# Editing a minibinder against a CarD family regulator

The target, a CarD family transcriptional regulator from Oscillospiraceae: MFQENDLIYYGNTGVCRVVEVGYPPSKAPGKAGQLYYKLDPLYETGMIYVPVDTPVFMRPIITREQAQTFLSTLSDVKEDEFTSQRRAEMMDHYRSLLHAHSCESLAQLIKTLGNKAHRFSVLGRHLSAAEQEYKKRAENLLYGELAVALGLSTPEDAAALAGPALCNF

The starting binder, 63 residues long: FRENKKKIVAEAKRLKEEGSDAPVIIPAYPSWSEDLIEEILRGIRRDAGKDMKYEIIHLESDQ

The two are predicted to dock like this:
Amino acid sequence: MFQENDLIYYGNTGVCRVVEVGYPPSKAPGKAGQLYYKLDPLYETGMIYVPVDTPVFMRPIITREQAQTFLSTLSDVKEDEFTSQRRAEMMDHYRSLLHAHSCESLAQLIKTLGNKAHRFSVLGRHLSAAEQEYKKRAENLLYGELAVALGLSTPEDAAALAGPALCNF
Amino acid sequence: FRENKKKIVAEAKRLKEEGSDAPVIIPAYPSWSEDLIEEILRGIRRDAGKDMKYEIIHLESDQ
């Protein structure tokens, strides 16, 4: 069970701070005595109220040491080898990498779509809107967590550290 | 739930246009997927701005 001021990775939102463990807000009539997390997504102007027994994926953010080790291995990240002639199967695969909730899977997705975008640019083509969105979401999630774990001021600072290794052609 | 998405996004736009500081409320029913919630948030960011305040409240039933 997480405590007040814990930094967590929550569902598809990414890094949140546990602001409070308490009773639900007055607008969410729940079961009597049901505890809720009040989550503050660090890079958004929102708030999330969720039962403490939620089935949504939750983990602590990675440690500084884990983030430093991850950065040192970024040049070894390879694009994903999965392929399908069916566009829907490709999109489902990208979603699965996004929803694996790990830095490694996010980096793999970013590398995969970045390399595809580069190949497409040689042909005068662009990623689909959906592919651009998946890449952007993966970048926001990864760089947001890395920034917090490394004590950087912004996700852009983390992108400056990690991006060259992921976008190296 | 598409009609609910449209109502939530429209409410966010109305609050923004009125200059209200109140967040738009997103009732997250158990039957709603995380993908639907993300779609609602994208709609809010598109129509009311990326700085639009929101509150997601996970409900225990669809009632």
């Amino acid at each position: 069970m997480f405590q007040e001021n814990d930094l967590i990775y929550y569902g598809n939102t990414g890094v949140c701070r546990v602001v409070e463990v308490g009773y639900p807000p007055s607008k969410a009539p729940g079961k009597a005595g049901q505890l809720y997390y009040k989550l503050d997504p660090l890079y958004e102007t929102g708030m999330i109220y969720v039962p403490v027994d939620t089935p949504v994926f939750m983990r602590p953010i990675i440690t500084r040491e884990q983030a430093q080790t991850f950065l040192s291995t970024l040049s070894d990240v390879k694009e994903d080898e999965f392929t399908s002639q069916r566009r829907a199967e490709m999109m489902d695969h990208y979603r699965s990498l996004l929803h694996a909730h790990s830095c490694e899977s996010l980096a793999q997705l970013i590398k995969t779509l970045g390399n595809k975008a580069h190949r497409f640019s040689v042909l005068g083509r662009h990623l689909s809107a959906a592919e651009q969105e998946y890449k952007k979401r993966a970048e926001n999630l990864l760089y947001g967590e890395l920034a917090v774990a490394l004590g950087l001021s912004t996700p852009e600072d983390a992108a400056a550290l990690a991006g060259p290794a992921l976008c190296n052609f | 739930f598409r009609e609910n998405k449209k109502k939530i996004v429209a409410e966010a736009k109305r609050l923004k246009e009125e200059g209200s500081d109140a967040p738009v409320i997103i009732p997250a029913y158990p039957s709603w997927s995380e993908d639907l919630i993300e779609e609602i948030l994208r709609g809010i960011r598109r129509d009311a701005g990326k700085d639009m305040k929101y509150e997601i409240i996970h409900l225990e039933s669809d009632q």

The site centers on a target strand that includes M47, I48 and Y49. The binder's second strand, residues 54 to 58, pairs with it through backbone hydrogen bonds. The binder loop that follows meets the target loop around A28 and K31, while the binder's second helix reaches target residues such as N12 and E44.

All structures and outcomes here are a model's predictions, plausible but untested by experiment. Each design edits the best binder so far, called the parent sequence.

## 1. D51→K, M52→R and Y54→W

Problem: What follows from the loop edits D51→K and M52→R, together with Y54→W in the second strand?

Solution: The edits are predicted to strengthen binding, and this design becomes the parent sequence. W54 gives up the tyrosine's hydrogen bond to target E44 but adds contact with target M47 and I48, plausibly because its larger ring covers more nonpolar surface. R52 keeps a backbone hydrogen bond to target T45, while K51 loses one. No single edit can take the credit.

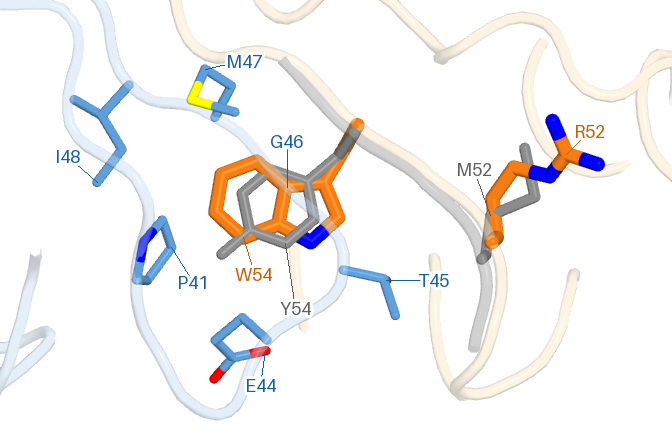
Y54→W and M52→R near target E44, T45 and I48, with old side chains gray, new ones orange and target residues blue. In every panel, a dashed line is a polar contact in that particular model; the discussion ignores those that don't recur across predictions.

## 2. E34→K and L59→I

Problem: How does the binder fare with E34→K in the second helix and L59→I in the final loop?

Solution: The pair is computed to be strongly unfavorable. E34 hydrogen-bonds to target N12, which lysine only grazes. L59 rests against target A28, whereas isoleucine just brushes target P29. Either lost contact could matter.

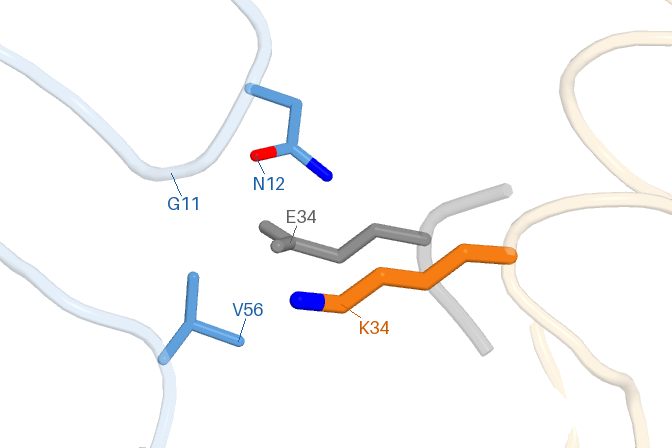
E34→K beside target G11, N12 and V56.

## 3. K53→T and E60→L

Problem: What do K53→T and E60→L, in the loops flanking the second strand, do to binding?

Solution: They are computed to be favorable, and both carry forward. Position 53 hardly meets target T45 with either residue. E60 lies against target G30 and K31, while leucine settles against target Q34 and P51, and binder L59 gains contact with target P29. A nonpolar side chain may seat this loop better.

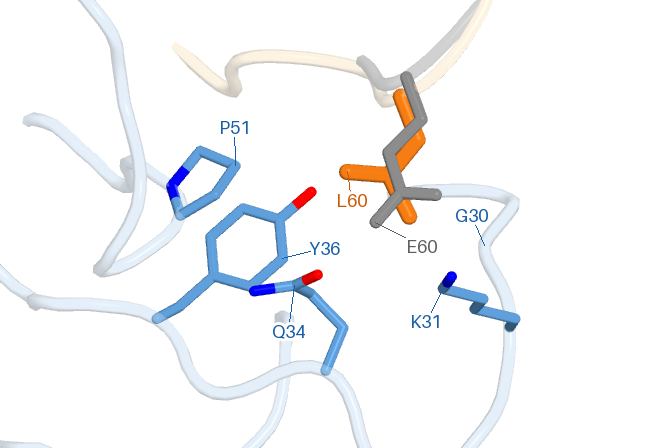
E60→L among target G30, K31, Q34 and P51.

## 4. E55→F and I56→Y

Problem: What happens when E55→F and I56→Y put two more aromatic rings in the second strand?

Solution: Binding is predicted to weaken sharply, and the binder can no longer be placed reliably. In the parent sequence, E55 forms a salt bridge with target K27, and I56 sits against target I48 amid the backbone pairing. Tyrosine may be too bulky there, though this is only an inference from the old contacts.

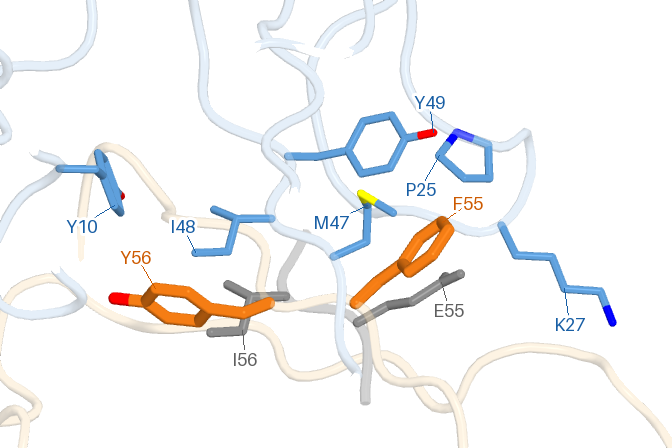
I56→Y and E55→F with target K27, M47, I48 and Y49.

## 5. W54→T and H58→V

Problem: How does the second strand respond to W54→T and H58→V at its two ends?

Solution: The computed result is highly unfavorable, with no dependable binding arrangement. W54 had covered target P41, E44, G46 and I48, and H58 had lain against target Y49 and V50 while hydrogen-bonding to target Y10. Threonine and valine generally suit strands, but probably cannot replace the surface these rings cover.

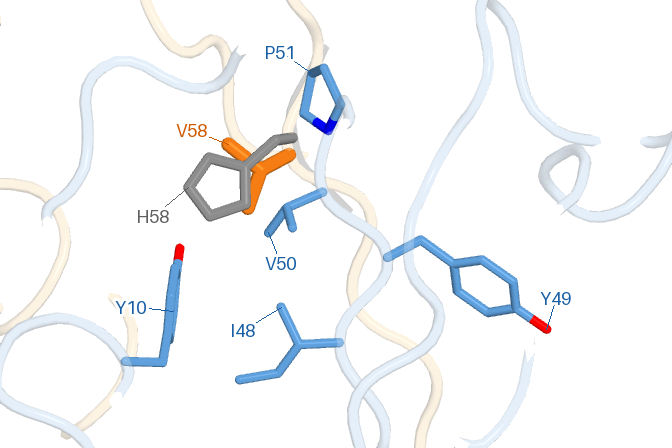
H58→V near target Y10, Y49 and V50.

## 6. R45→Q and I57→F

Problem: What is the effect of R45→Q in the second helix combined with I57→F in the second strand?

Solution: This design is predicted to weaken binding greatly, and its position on the target is uncertain. Neutral glutamine cannot reproduce the salt bridge from R45 to target E44. Phenylalanine may also fit poorly where I57 meets target P25, K27 and A28. The two effects cannot be separated.

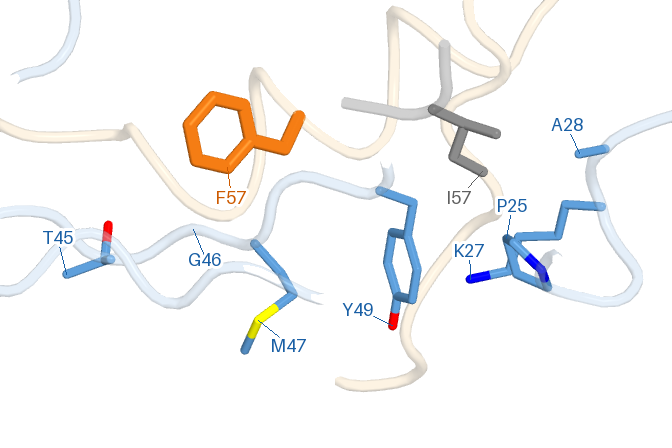
I57→F, with the variant laid onto the earlier design's pose, near target P25, K27 and A28.

## 7. H58→Y and L60→T

Problem: Where do H58→Y, at the strand's end, and L60→T, in the following loop, leave the design?

Solution: Predicted binding is about the same, so the parent sequence stays. Y58 loses the hydrogen bond to target Y10 but keeps the backbone bonds to target Y36 and Y49, and touches target I48 and V50. T60 trades target Q34 and P51 for Y36. New contacts from binder E34 and I57 may offset any losses.

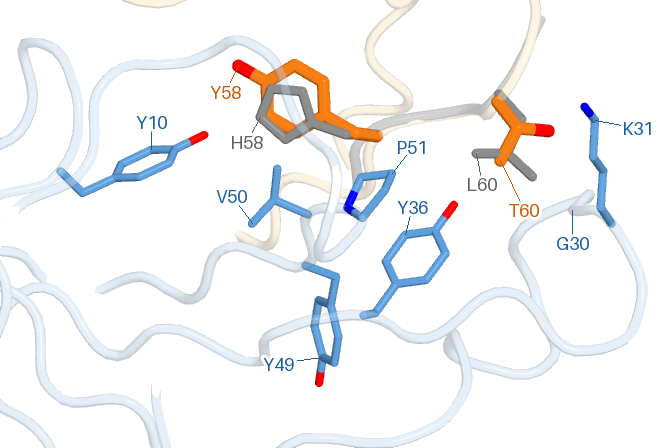
H58→Y and L60→T with target Y10, Y36, Y49 and V50.

## 8. T53→K and E55→V

Problem: What comes of restoring the loop lysine with T53→K while making E55→V in the strand?

Solution: The combination is predicted to strengthen binding and becomes the parent sequence. Position 53 still only skims target T45. V55 keeps contact with target Y49 but gives up the salt bridge to target K27, and binder H58 loses its bond to target Y10. Meanwhile E34 gains contact with target G11 and N12, and L60 with target K31. Valine's preference for strands may steady the pairing.

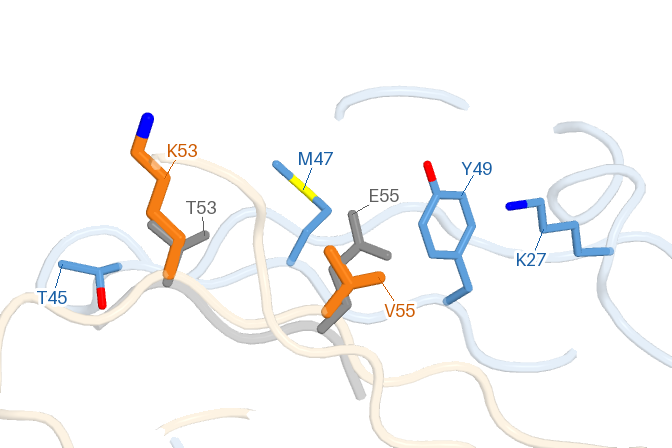
E55→V and T53→K beside target K27, T45 and Y49.

## 9. E18→A and R45→K

Problem: How do E18→A in the first helix and R45→K in the second affect binding?

Solution: The computed effect is neutral, and neither edit is kept. Position 18 has no lasting contact with the target before or after. Lysine preserves the salt bridge to target E44, suggesting that either positive side chain serves at 45.

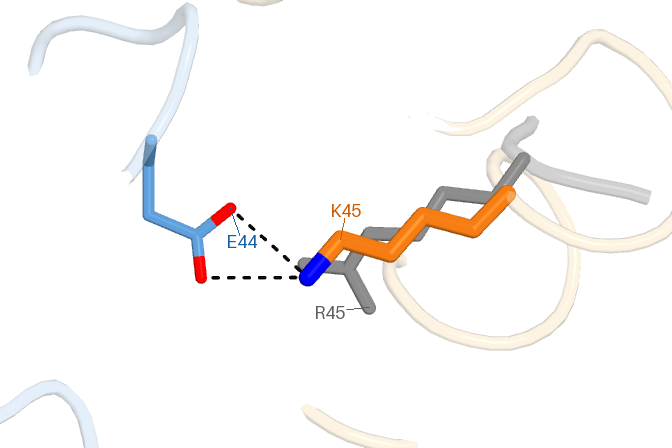
R45→K beside target E44.

## 10. I57→P, L60→V and Q63→E

Problem: What results from I57→P in the strand, with L60→V and Q63→E in the final loop?

Solution: These edits are computed to be very unfavorable. P57 loses the isoleucine's contact with target P25. V60 only brushes target Y36, where leucine also reached target G30, K31 and Q34. Position 63 stays clear of the target. Binder W54 and H58 each lose a backbone hydrogen bond, consistent with proline distorting the strand.

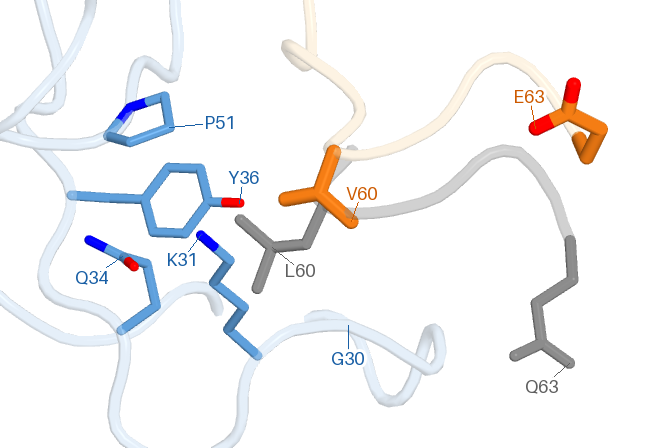
L60→V and Q63→E, shown with target G30, K31, Q34 and Y36.

## 11. E38→D and R45→K

Problem: What do two charge-preserving edits in the second helix, E38→D and R45→K, do?

Solution: They leave predicted binding essentially unchanged, and the parent sequence stands. K45 again pairs with target E44. Where E38 had no steady partner, D38 gains a hydrogen bond to target N12 and a salt bridge to target R137. Such polar contacts may only repay the cost of shedding water.

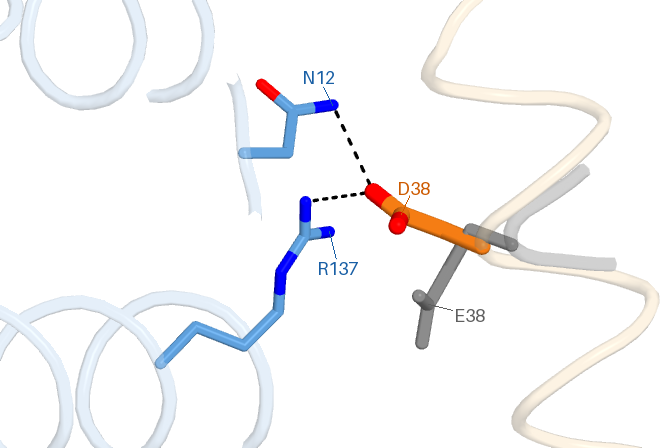
E38→D with target N12 and R137.

## 12. E18→A and R42→D

Problem: What happens when E18→A in the first helix accompanies a charge reversal, R42→D, in the second?

Solution: Little change is computed, and the edits are not retained. Neither original residue holds a steady target contact in the parent sequence. D42 forms a salt bridge with target R137 but also approaches the negative target E133, so attraction and repulsion may cancel.

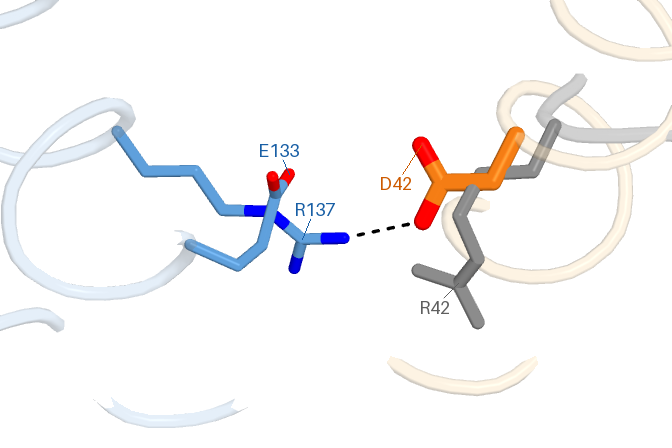
R42→D near target E133 and R137.

## 13. V55→E, I56→L and L60→T

Problem: How does a design fare with V55→E and I56→L in the strand and L60→T in the loop?

Solution: It is predicted to weaken binding. E55 recovers the salt bridge to target K27, and L56 keeps the backbone pairing and contact with target I48. T60 makes only glancing contacts in place of leucine's broad ones. Since threonine is tolerated in design 7, losing two β-branched, strand-favoring residues may contribute here.

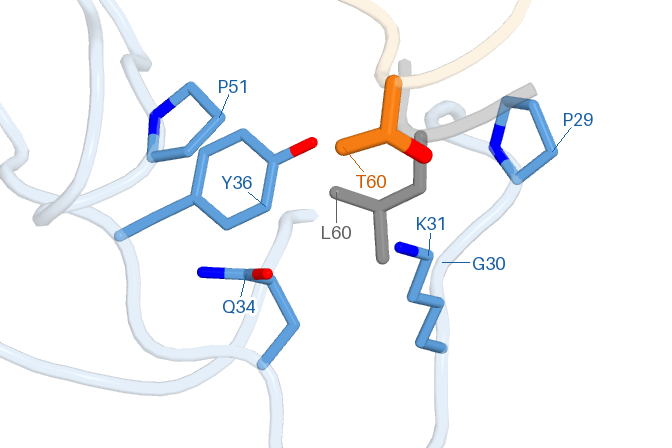
L60→T among target P29, Y36 and P51.

## 14. I57→L, L59→Y and L60→V

Problem: What follows from I57→L in the strand plus L59→Y and L60→V in the loop?

Solution: The set is computed to be unfavorable. Position 57 shifts from target P25 to P29 and Y49, while Y59 keeps the leucine's contact with target P29. V60 retains target G30 but loses K31, Q34 and Y36, perhaps because it is too short. Binder E34 also lets go of target G11 and N12.

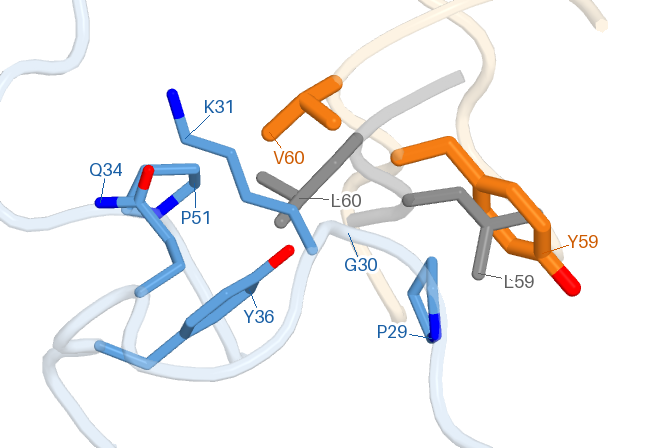
L60→V and L59→Y with target P29, G30, K31 and Y36.

## 15. I56→M and L59→N

Problem: What is the effect of I56→M in mid-strand together with L59→N in the loop?

Solution: A large weakening of binding is predicted. M56 keeps the isoleucine's contacts with target M47, I48 and Y49, and position 59 moves from target P29 to P51. Binder W54 and H58 each lose a backbone hydrogen bond, and I57 leaves target P25. Flexible methionine, polar asparagine or both may unsettle the whole segment.

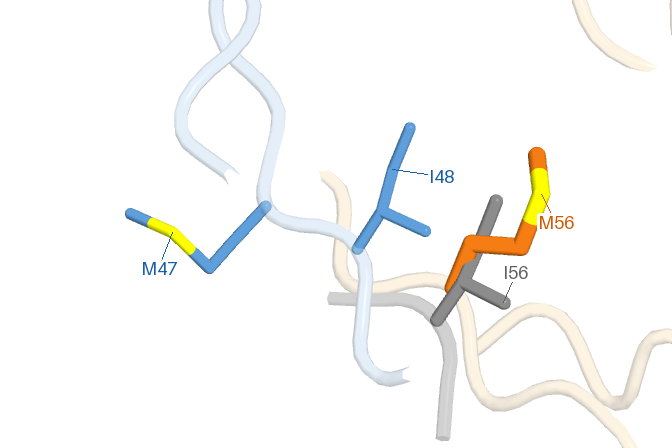
I56→M beside target M47 and I48.

## 16. K51→E and L60→E

Problem: How do glutamates in the loops on either side of the strand, K51→E and L60→E, affect the design?

Solution: They are computed to be strongly unfavorable. Position 51 scarcely reaches target T45 either way. E60 still meets target K31 and Q34 but loses G30 and Y36. Together with design 3, this suggests leucine suits position 60 better than glutamate, although neither design isolates the edit.

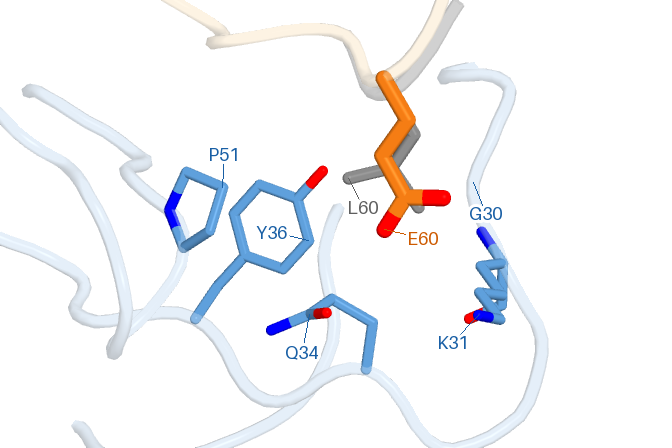
L60→E among target G30, K31, Q34 and Y36.

## 17. Y29→F, R46→K and I56→K

Problem: What comes of Y29→F in a loop, R46→K in the second helix and I56→K in the strand?

Solution: The design is predicted to weaken binding severely, and no trustworthy placement emerges. Binder Y29 and R46 had no steady target contact, so suspicion falls on I56→K, which would put a charge against nonpolar target I48. Effects of the other edits on the binder's fold remain possible.

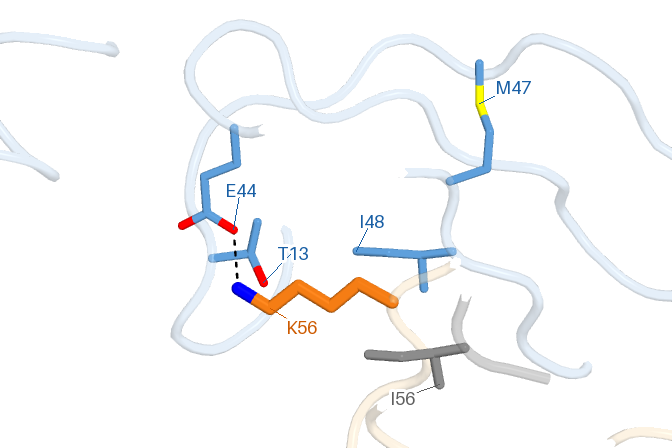
I56→K near target E44, M47 and I48.

## 18. E34→H, K53→Q and L59→Y

Problem: What happens with E34→H in the second helix and the loop edits K53→Q and L59→Y?

Solution: The computed outcome is unfavorable. H34 touches target V56 in place of G11 and N12, losing the glutamate's hydrogen bond to the N12 backbone. Q53 gains contact with target T45, and Y59 stays against target P29. As in design 2, the lost hold on target N12 is a plausible cause.

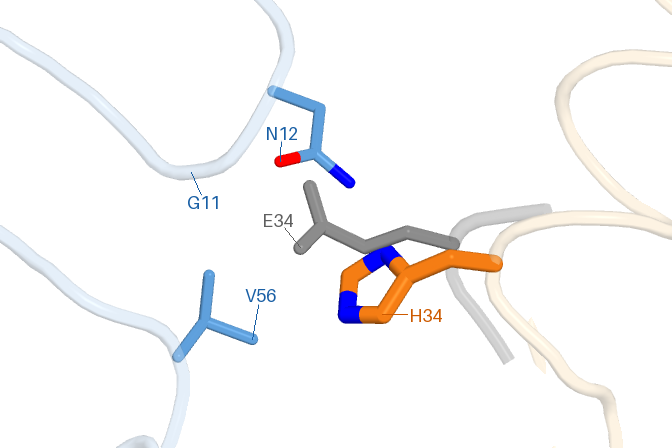
E34→H with target G11, N12 and V56.

## What this target wants from a binder

The best sequence overall is that of design 8: FRENKKKIVAEAKRLKEEGSDAPVIIPAYPSWSEDLIEEILRGIRRDAGKKRKWVIIHLLSDQ

It carries D51→K, M52→R, Y54→W, E55→V and E60→L, which together are computed to be far more favorable than the start.

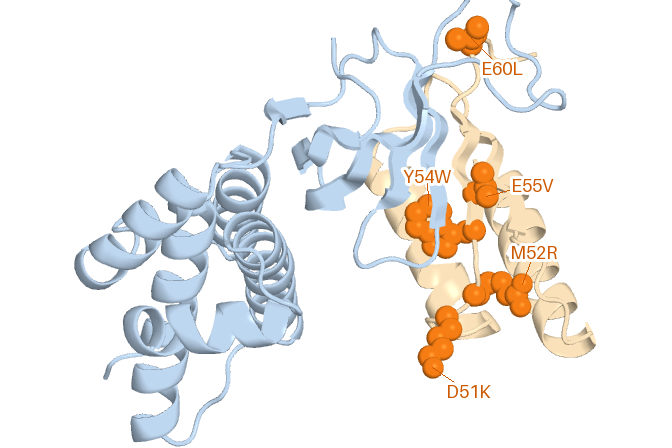
The final complex, with the target pale blue, the binder pale orange and side chains that differ from the start as orange spheres.

The predictions favor a binder strand whose backbone pairs with target T45, M47 and Y49. Because the edits come in groups, the preferences at single positions are inferences. They point to a large aromatic residue at 54, β-branched nonpolar residues at 55 to 57, and histidine or tyrosine at 58. Beyond the strand, they favor leucine at 59 against target P29, and leucine at 60 across target G30, K31, Q34 and Y36. On the second helix, they favor glutamate at 34 for target N12 and a positive charge at 45 for target E44, while added salt bridges to target R137 bring no evident gain.

The predictions disfavor designs that shrink the rings at 54 and 58, replace the isoleucines at 56 or 57, put asparagine at 59, put glutamate or valine at 60, or give up the glutamate at 34.